Student: The target is a gamma-glutamylcyclotransferase AIG2-like domain-containing protein from Onygenales.

Target sequence: MENKVGYPRDYQRALNNVLSERRLEELLKGSTPVFLLGPLMLPRMLKSVTDAEPDFDIAANMTQASLLDYKLWIFEGADLPIVMPSKELGQSVDGVLVFALTSDQRNWLYQFEAESYKELAHVQVEICLRDGNLRNIDAATFVWKGEMDGIVAASSKSWKVDAFLESEWYKNAGRRYHSH

Starting minibinder: MKTIATAQYFSPIEEPREVEVEVDVEDNGDDTYTVTVTYEGEDYTFEIKGSEFDEIYKVHAPGALLFVLIPRPQ

Backbone model:
């Protein structure tokens, strides 16, 4: 995935967080990691949805990943991504894998993502370790099961954060607020 | 006291937008206030101090986050 000068520093940290084998094994001792796509790839947004402390360095538990055997689709008009299994061999979707979510954080994430139109699925994701070795990781993700109206196939395997970073949502999530 | 307020709506499947919420503020008599935010028939209740009005509150709704400014009652 692309990492640009001018992206938020916490997002750059997440994208640049290339794990050692030792660090991966430590993180895998925790709960099942979650593959993230869309606005939740941004640490600010992920902390907001999971009700994490504002000063928590969640990016340290995030790394680039490829979702195997899935295809990227986009809601027209909203420019928001979803994934569905692909019949085409070798298809993948670029995203972020997050480790070490607490039970409460997972519950908030699931409440946010798991509407009647999405299903939690057990998937395989691929990461590249610091030594250059590829690892397949068992993970969870949210798979679209709803109607296809207004949804088109993406021309890329990556969804870009650029437009969302200019949104009032991203700005609002950075403002001081109380959580309840 | 009940009023209508505007909340910022964040969803995984829709564009960012503003929605209307009902805000009910009840004075508890000890410089604390019981605030109820109602969105689409669901109530979200929490307690604030008098110094915490006119601040933004995050509310977890099914399939969305709401960011609502709680106005000081007149």
């Amino acid at each position: 995935m692309e990492n640009k000068v001018g992206y938020p520093r916490d997002y750059q940290r997440a994208l640049n967080n290339v794990l050692s084998e030792r660090r991966l094994e430590e993180l895998l001792k925790g709960s099942t990691p979650v593959f993230l796509l869309g606005p939740l790839m941004l640490p600010r947004m992920l902390k907001s949805v999971t009700d994490a402390e504002p000063d928590f360095d969640i990016a340290a538990n995030m790394t680039q990943a490829s979702l195997l055997d899935y295809k990227l689709w986009i809601f027209e008009g909203a420019d928001l991504p979803i994934v569905m299994p692909s019949k085409e061999l070798g298809q993948s979707v670029d995203g972020v894998l997050v480790f070490a979510l607490t039970s409460d954080q997972r519950n908030w994430l699931y409440q946010f993502e798991a509407e009647s139109y999405k299903e939690l699925a057990h998937v395989q994701v691929e990461i590249c370790l610091r030594d250059g070795n590829l690892r397949n990781i068992d993970a969870a993700t949210f798979v679209w099961k709803g109607e296809m109206d207004g949804i088109v196939a993406a021309s890329s395997k990556s969804w870009k954060v650029d437009a969302f970073l200019e949104s009032e949502w991203y700005k609002n999530a950075g403002r001081r607020y109380h959580s309840h | 006291m009940k009023t209508i307020a505007t909340a910022q709506y964040f969803s995984p499947i829709e564009e960012p937008r503003e929605v209307e919420v009902e805000v009910d503020v009840e004075d508890n008599g000890d410089d604390t206030y019981t605030v109820t935010v109602t969105y689409e028939g669901e109530d979200y209740t929490f307690e604030i101090k008098g110094s915490e009005f006119d601040e933004i509150y995050k509310v977890h709704a099914p399939g969305a986050l709401l960011f609502v400014l709680i106005p000081r009652p007149q």

Tutor: All the structures and binding outcomes we discuss are computed, and none is measured.

Student: What does swapping binder Ile56 to Leu do?

Tutor: Predicted binding is stronger, and this variant becomes the template. In strand 5, both residues pair backbones with target His178 and lie against Tyr177. Leucine, branching farther out, also reaches target Arg175, which may explain the gain. Binder His60 adds a backbone hydrogen bond with target His180.

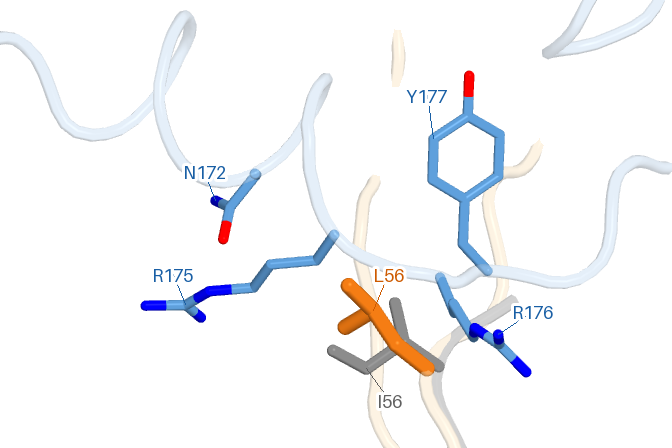
Ile56 to Leu, old side chain gray and new orange, with target Arg175 and Tyr177 in blue. Here and below, any dashes link polar atoms that lie close in one sampled model; only those that persist from model to model count as bonds in the text.

Student: And its neighbor, Tyr57 to Gln?

Tutor: Predicted affinity is far lower. Tyrosine rests against target His178 and His180, whereas the glutamine variant cannot be placed reliably. Those histidines may need a ring beside them.

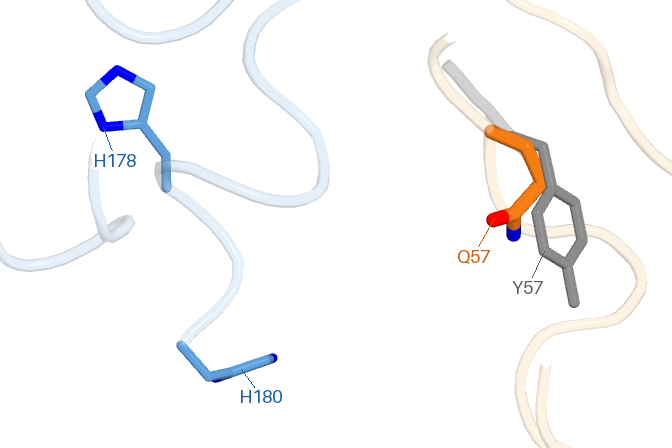
Tyr57 to Gln, with target His178 and His180.

Student: What about Gly63 to Trp?

Tutor: The calculation strongly disfavors it. This loop glycine makes a backbone hydrogen bond with target Gln111. With tryptophan, no dependable complex emerges, perhaps because so close an approach leaves little room for a side chain.

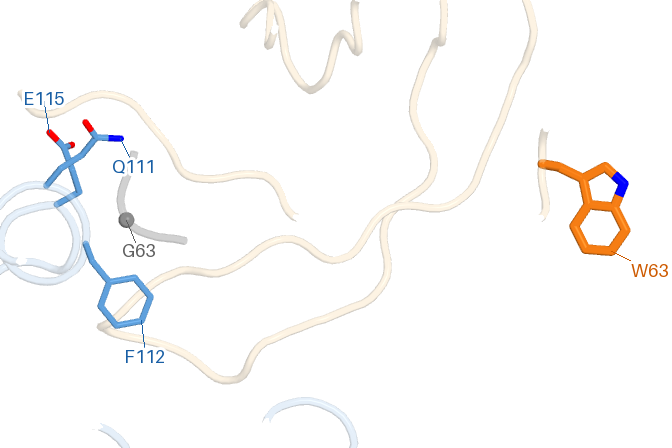
Gly63 to Trp, overlaid on the template's pose, with target Gln111, Phe112 and Glu115.

Student: Suppose we combine Pro12 to Leu, Glu52 to Ala and Phe67 to His?

Tutor: That is expected to be a much weaker binder. In the loops, leucine keeps proline's contacts with target Phe112 and Glu113 and adds Pro39 and Leu40, while alanine nearly loses target His178. In strand 6, histidine gives up phenylalanine's fit against target Asn172 and Tyr177. Binder Leu56 also loses its backbone pairing, but no single swap can be blamed.

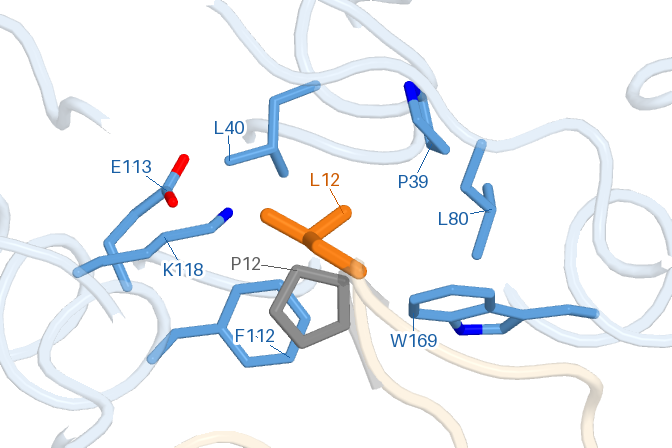
Pro12 to Leu, with target Pro39, Leu40, Phe112 and Glu113.

Student: How does Ser11 to Tyr fare?

Tutor: It is predicted to weaken binding greatly. The loop serine only grazes target Leu80, Phe112 and Trp169, yet tyrosine leaves the binder's placement uncertain. A large ring may not fit there.

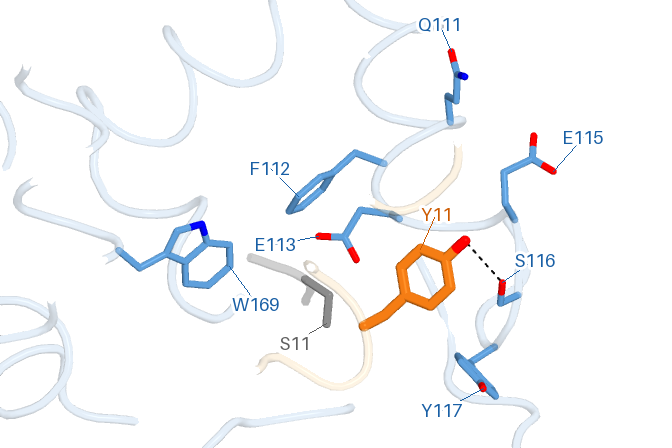
Ser11 to Tyr, with target Phe112 and Trp169.

Student: What of His60 to Lys, Ala61 to His and Leu65 to Trp together?

Tutor: Predicted binding is much weaker. In strand 5, lysine retains contact with target Trp108 and His180 and adds a salt bridge to Asp51. In strand 6, tryptophan meets target Ser48, Val49 and Phe112, as leucine does. However, binder positions 61 and 63 lose their backbone hydrogen bonds to target Gln111, suggesting that the combination displaces this stretch.

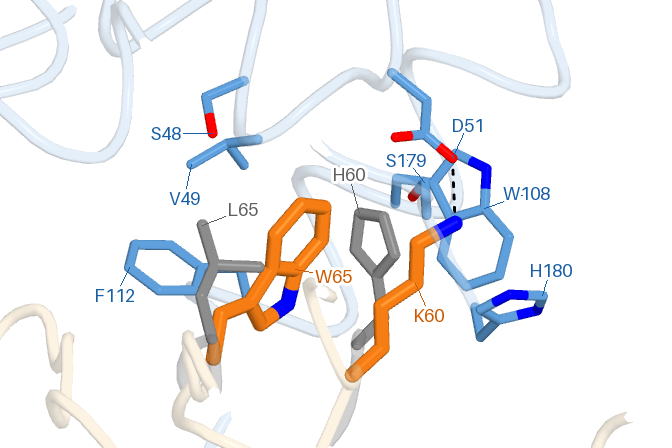
His60 to Lys and Leu65 to Trp, with target Val49, Asp51, Trp108 and Phe112.

Student: What happens with Glu14 to Arg?

Tutor: Predicted affinity is about the same, so the template keeps glutamate. Either loop residue merely brushes target Ala78 and Leu80, which have no charge to respond to the reversal.

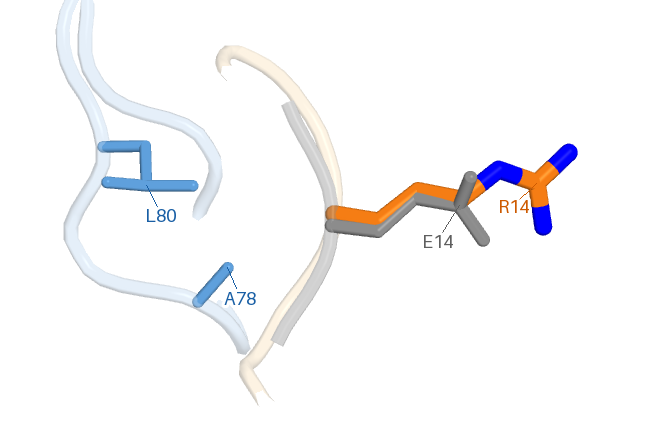
Glu14 to Arg, with target Ala78 and Leu80.

Student: And Glu52 to Ala with Glu55 to Tyr and His60 to Phe?

Tutor: This variant is heavily disfavored by the calculation. In the template, both glutamates contact target His178, Glu55 through a hydrogen bond, and His60 meets target Trp108 and His180. Losing polar partners may matter, but the variant has no trustworthy pose and the effects cannot be separated.

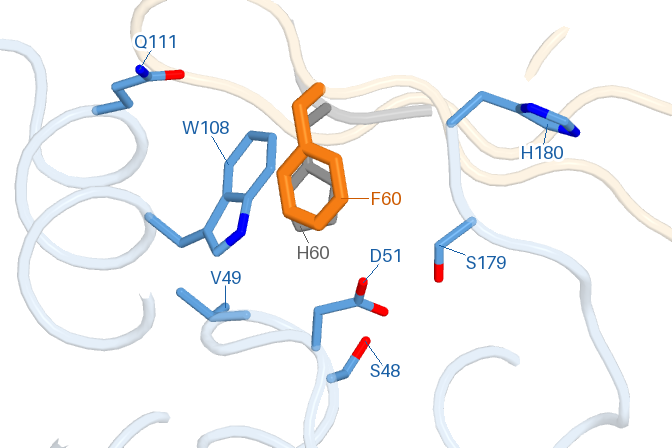
His60 to Phe, with target Asp51, Trp108 and His180.

Student: How about Tyr57 to His?

Tutor: It is predicted to strengthen binding and joins the template. Histidine preserves the ring contacts with target His178 and His180 and adds a hydrogen bond to the latter, although binder His60 loses its backbone bond there. Given the glutamine result, a ring that also hydrogen-bonds seems to suit this spot.

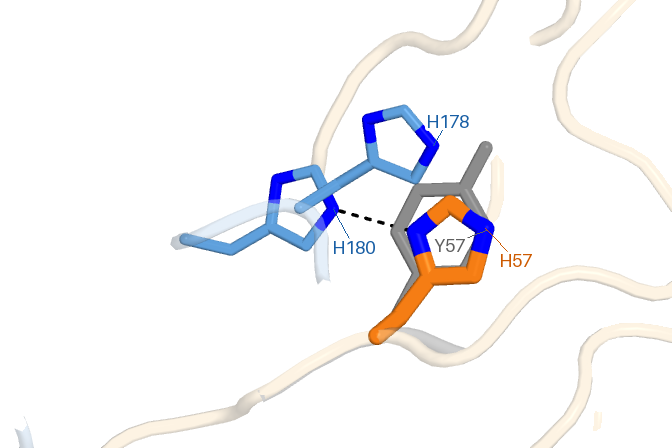
Tyr57 to His, with target His178 and His180.

Student: What if we now revert Leu56 to Ile?

Tutor: Predicted binding is essentially unchanged, and leucine stays. Isoleucine holds target Tyr177 and His178 but loses Arg175, and binder Pro62 leaves target Glu115. Leucine's earlier advantage may therefore depend on its neighbors.

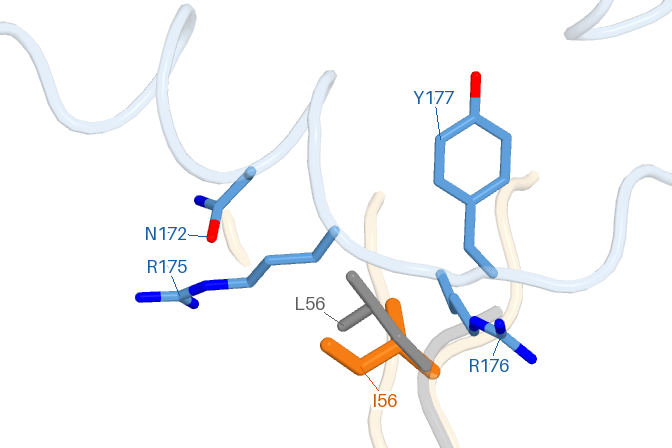
Leu56 to Ile, with target Arg175 and Tyr177.

Student: And Ser11 to Phe?

Tutor: Predicted affinity is much lower. Serine's light touch on target Leu80 and Phe112 gives way to an uncertain pose. Tyrosine behaves alike, which points to bulk and not to its hydroxyl.

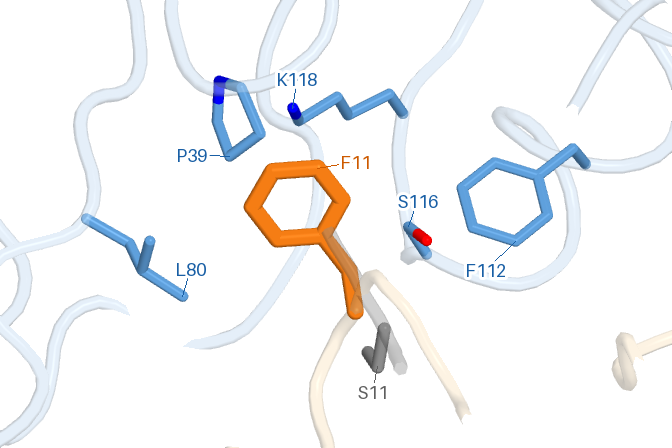
Ser11 to Phe, with target Pro39, Leu80 and Phe112.

Student: What comes of Ile4 to Thr, Phe53 to Leu and Leu69 to Glu?

Tutor: The calculation favors this variant, and all three swaps enter the template. Position 4 in strand 1 and position 53 in a loop have no lasting target contact before or after. In strand 6, glutamate replaces an unengaged leucine and forms a salt bridge with target Arg175. Binder His60 also gains target Val49 and regains its backbone bond with target His180. The charge pair is a plausible cause, though no variant isolates it.

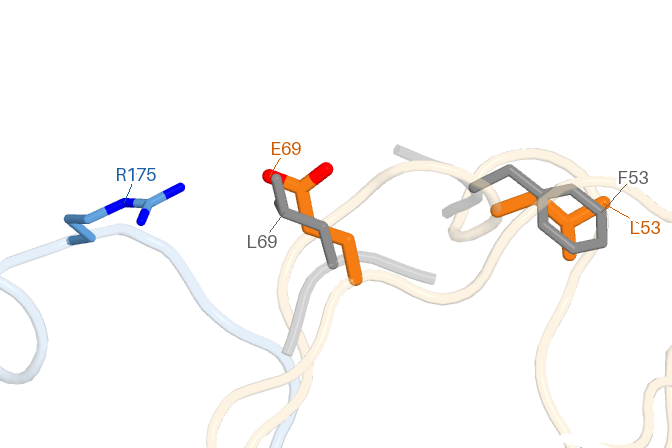
Leu69 to Glu and Phe53 to Leu, with target Arg175.

Student: What does Lys58 to Pro do?

Tutor: Predicted binding is far weaker. This strand 5 lysine pairs backbones with target His178 and His180, hydrogen-bonds to Ser48 and Ser179, lies along Tyr177 and forms a salt bridge with Asp51. Proline touches only target Arg176, and nearby contacts rearrange. Lacking both the charge and a backbone NH, it probably disrupts the strand pairing.

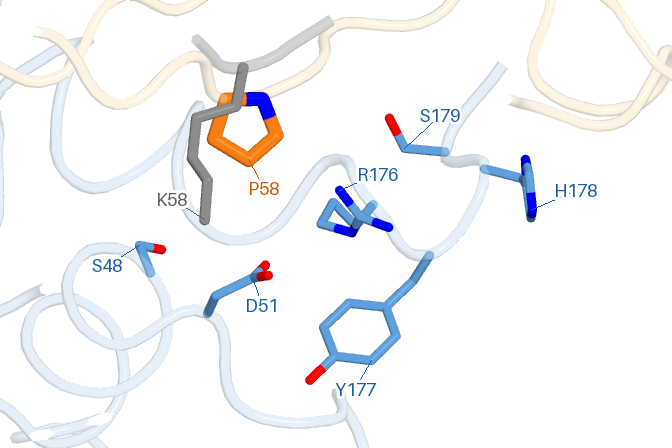
Lys58 to Pro, with target Ser48, Asp51, Arg176 and His178.

Student: And Phe46 to Tyr?

Tutor: That is expected to be a weaker binder. Either ring in strand 4 sits against target His180. Binder His60 loses its backbone bond to that residue, while binder Ala61 gains one to target Gln111. These contacts don't clearly explain the hydroxyl's cost.

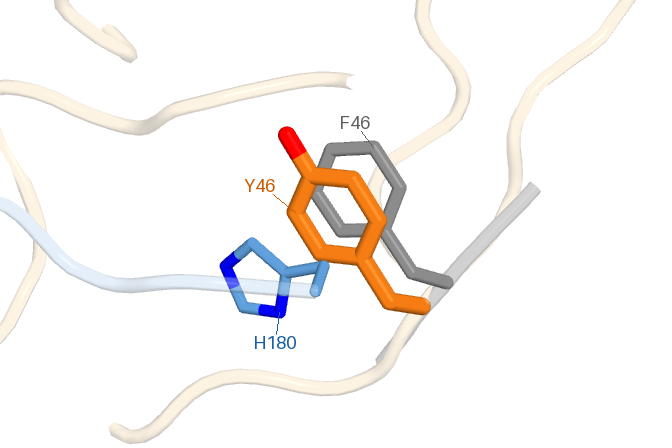
Phe46 to Tyr, with target His180.

Student: How does Leu65 to Trp do alone?

Tutor: It is predicted to weaken binding sharply. Tryptophan keeps target Val49 and Phe112 and adds Ser48, but binder His60 loses its hold on target Val49 and Asp51, despite a new hydrogen bond to target His180. The larger ring probably crowds this patch.

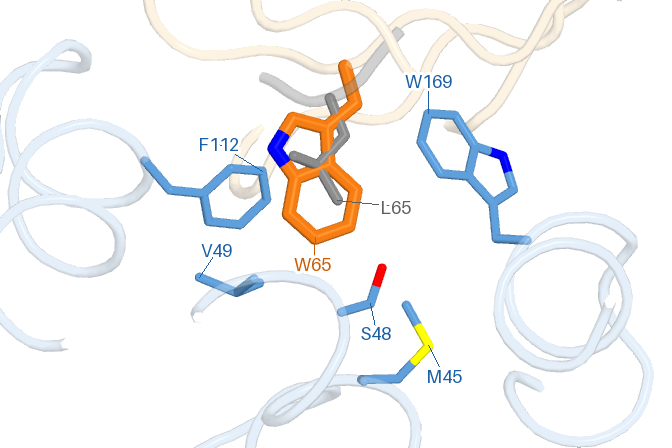
Leu65 to Trp, with target Ser48, Val49 and Phe112.

Student: What about Leu56 to Val?

Tutor: Predicted affinity is lower. Valine retains target Tyr177 and His178 but misses Arg175. Isoleucine also misses it, at no apparent cost in the reversion, so valine's smaller surface may matter, as may binder His60 losing contacts with target Val49 and His180.

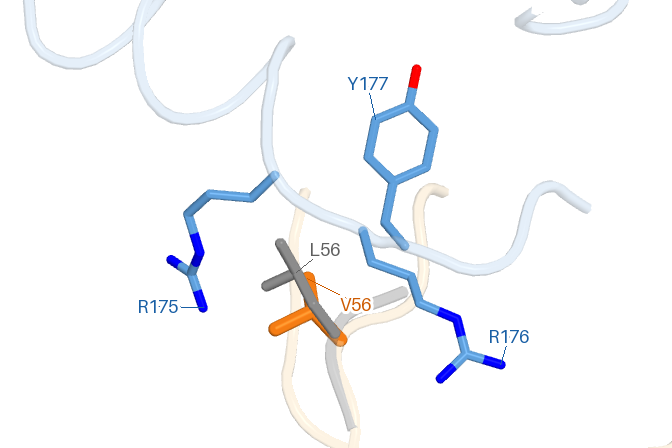
Leu56 to Val, with target Arg175 and Tyr177.

Student: And Phe10 to Val, His57 to Ser and Leu65 to Tyr together?

Tutor: They are strongly disfavored by the calculation. In strand 1, valine keeps target Trp169 but loses Glu168. Serine still hydrogen-bonds to target His180 but lacks the ring contacts, while tyrosine keeps leucine's partners and adds a hydrogen bond to target Trp169. Binder Lys58 and His60 shed contacts too. Lost packing and crowding could both contribute.

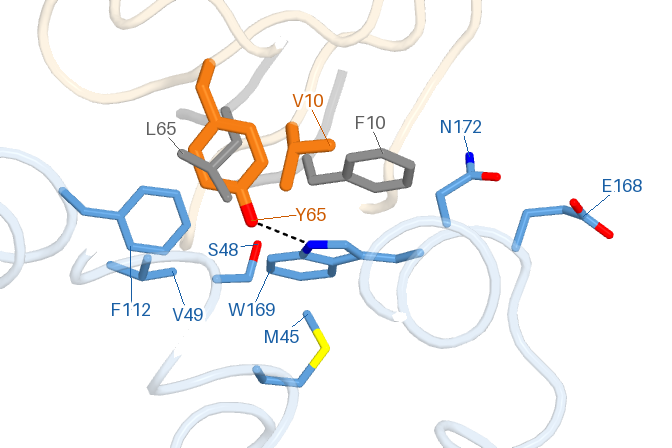
Leu65 to Tyr and Phe10 to Val, with target Val49, Phe112, Glu168 and Trp169.

Student: What happens with Ala64 to Glu?

Tutor: Predicted binding is much weaker. Both residues in strand 6 only skim target Phe112, so the contacts offer no explanation. A longer, charged side chain may be costly near that nonpolar ring.

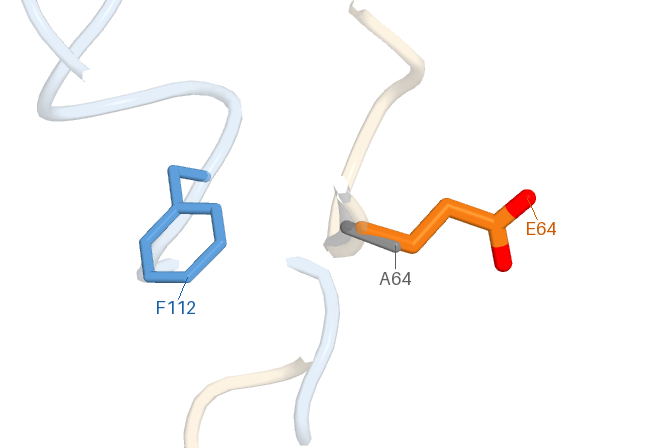
Ala64 to Glu, with target Phe112.

Student: Which design comes out best overall?

Tutor: The template carrying Ile4 to Thr, Phe53 to Leu, Ile56 to Leu, Tyr57 to His and Leu69 to Glu. It is expected to be a far stronger binder than the start, and its interface is modelled with confidence.

Final sequence: MKTTATAQYFSPIEEPREVEVEVDVEDNGDDTYTVTVTYEGEDYTFEIKGSELDELHKVHAPGALLFVEIPRPQ

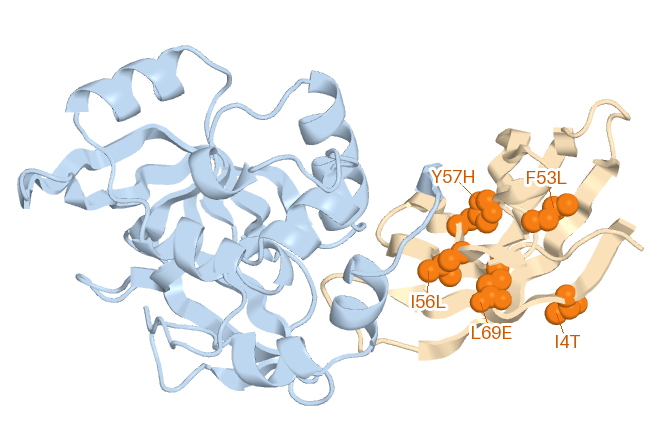
The final complex, target pale blue and binder pale orange, with side chains that differ from the start as orange spheres.

Student: So what does this target want from a binder?

Tutor: The predictions favor a strand paired with target His178 through His180. On the binder, that means leucine at 56, though isoleucine can match it, histidine at 57, and Lys58 and His60 reaching target Asp51, with Phe46 alongside. Binder Phe10, Leu65 and Phe67 provide nonpolar cover for target Trp169, Val49, Phe112 and Tyr177. Binder Glu69 complements target Arg175, though its support comes only from a combined variant.

The predictions also favor keeping binder Ser11, Gly63 and Ala64 small. They disfavor proline at 58, glutamine at 57, valine at 56, tyrosine at 46 and tryptophan at 65, and they suggest that an added contact may not repay disturbing the ones around it.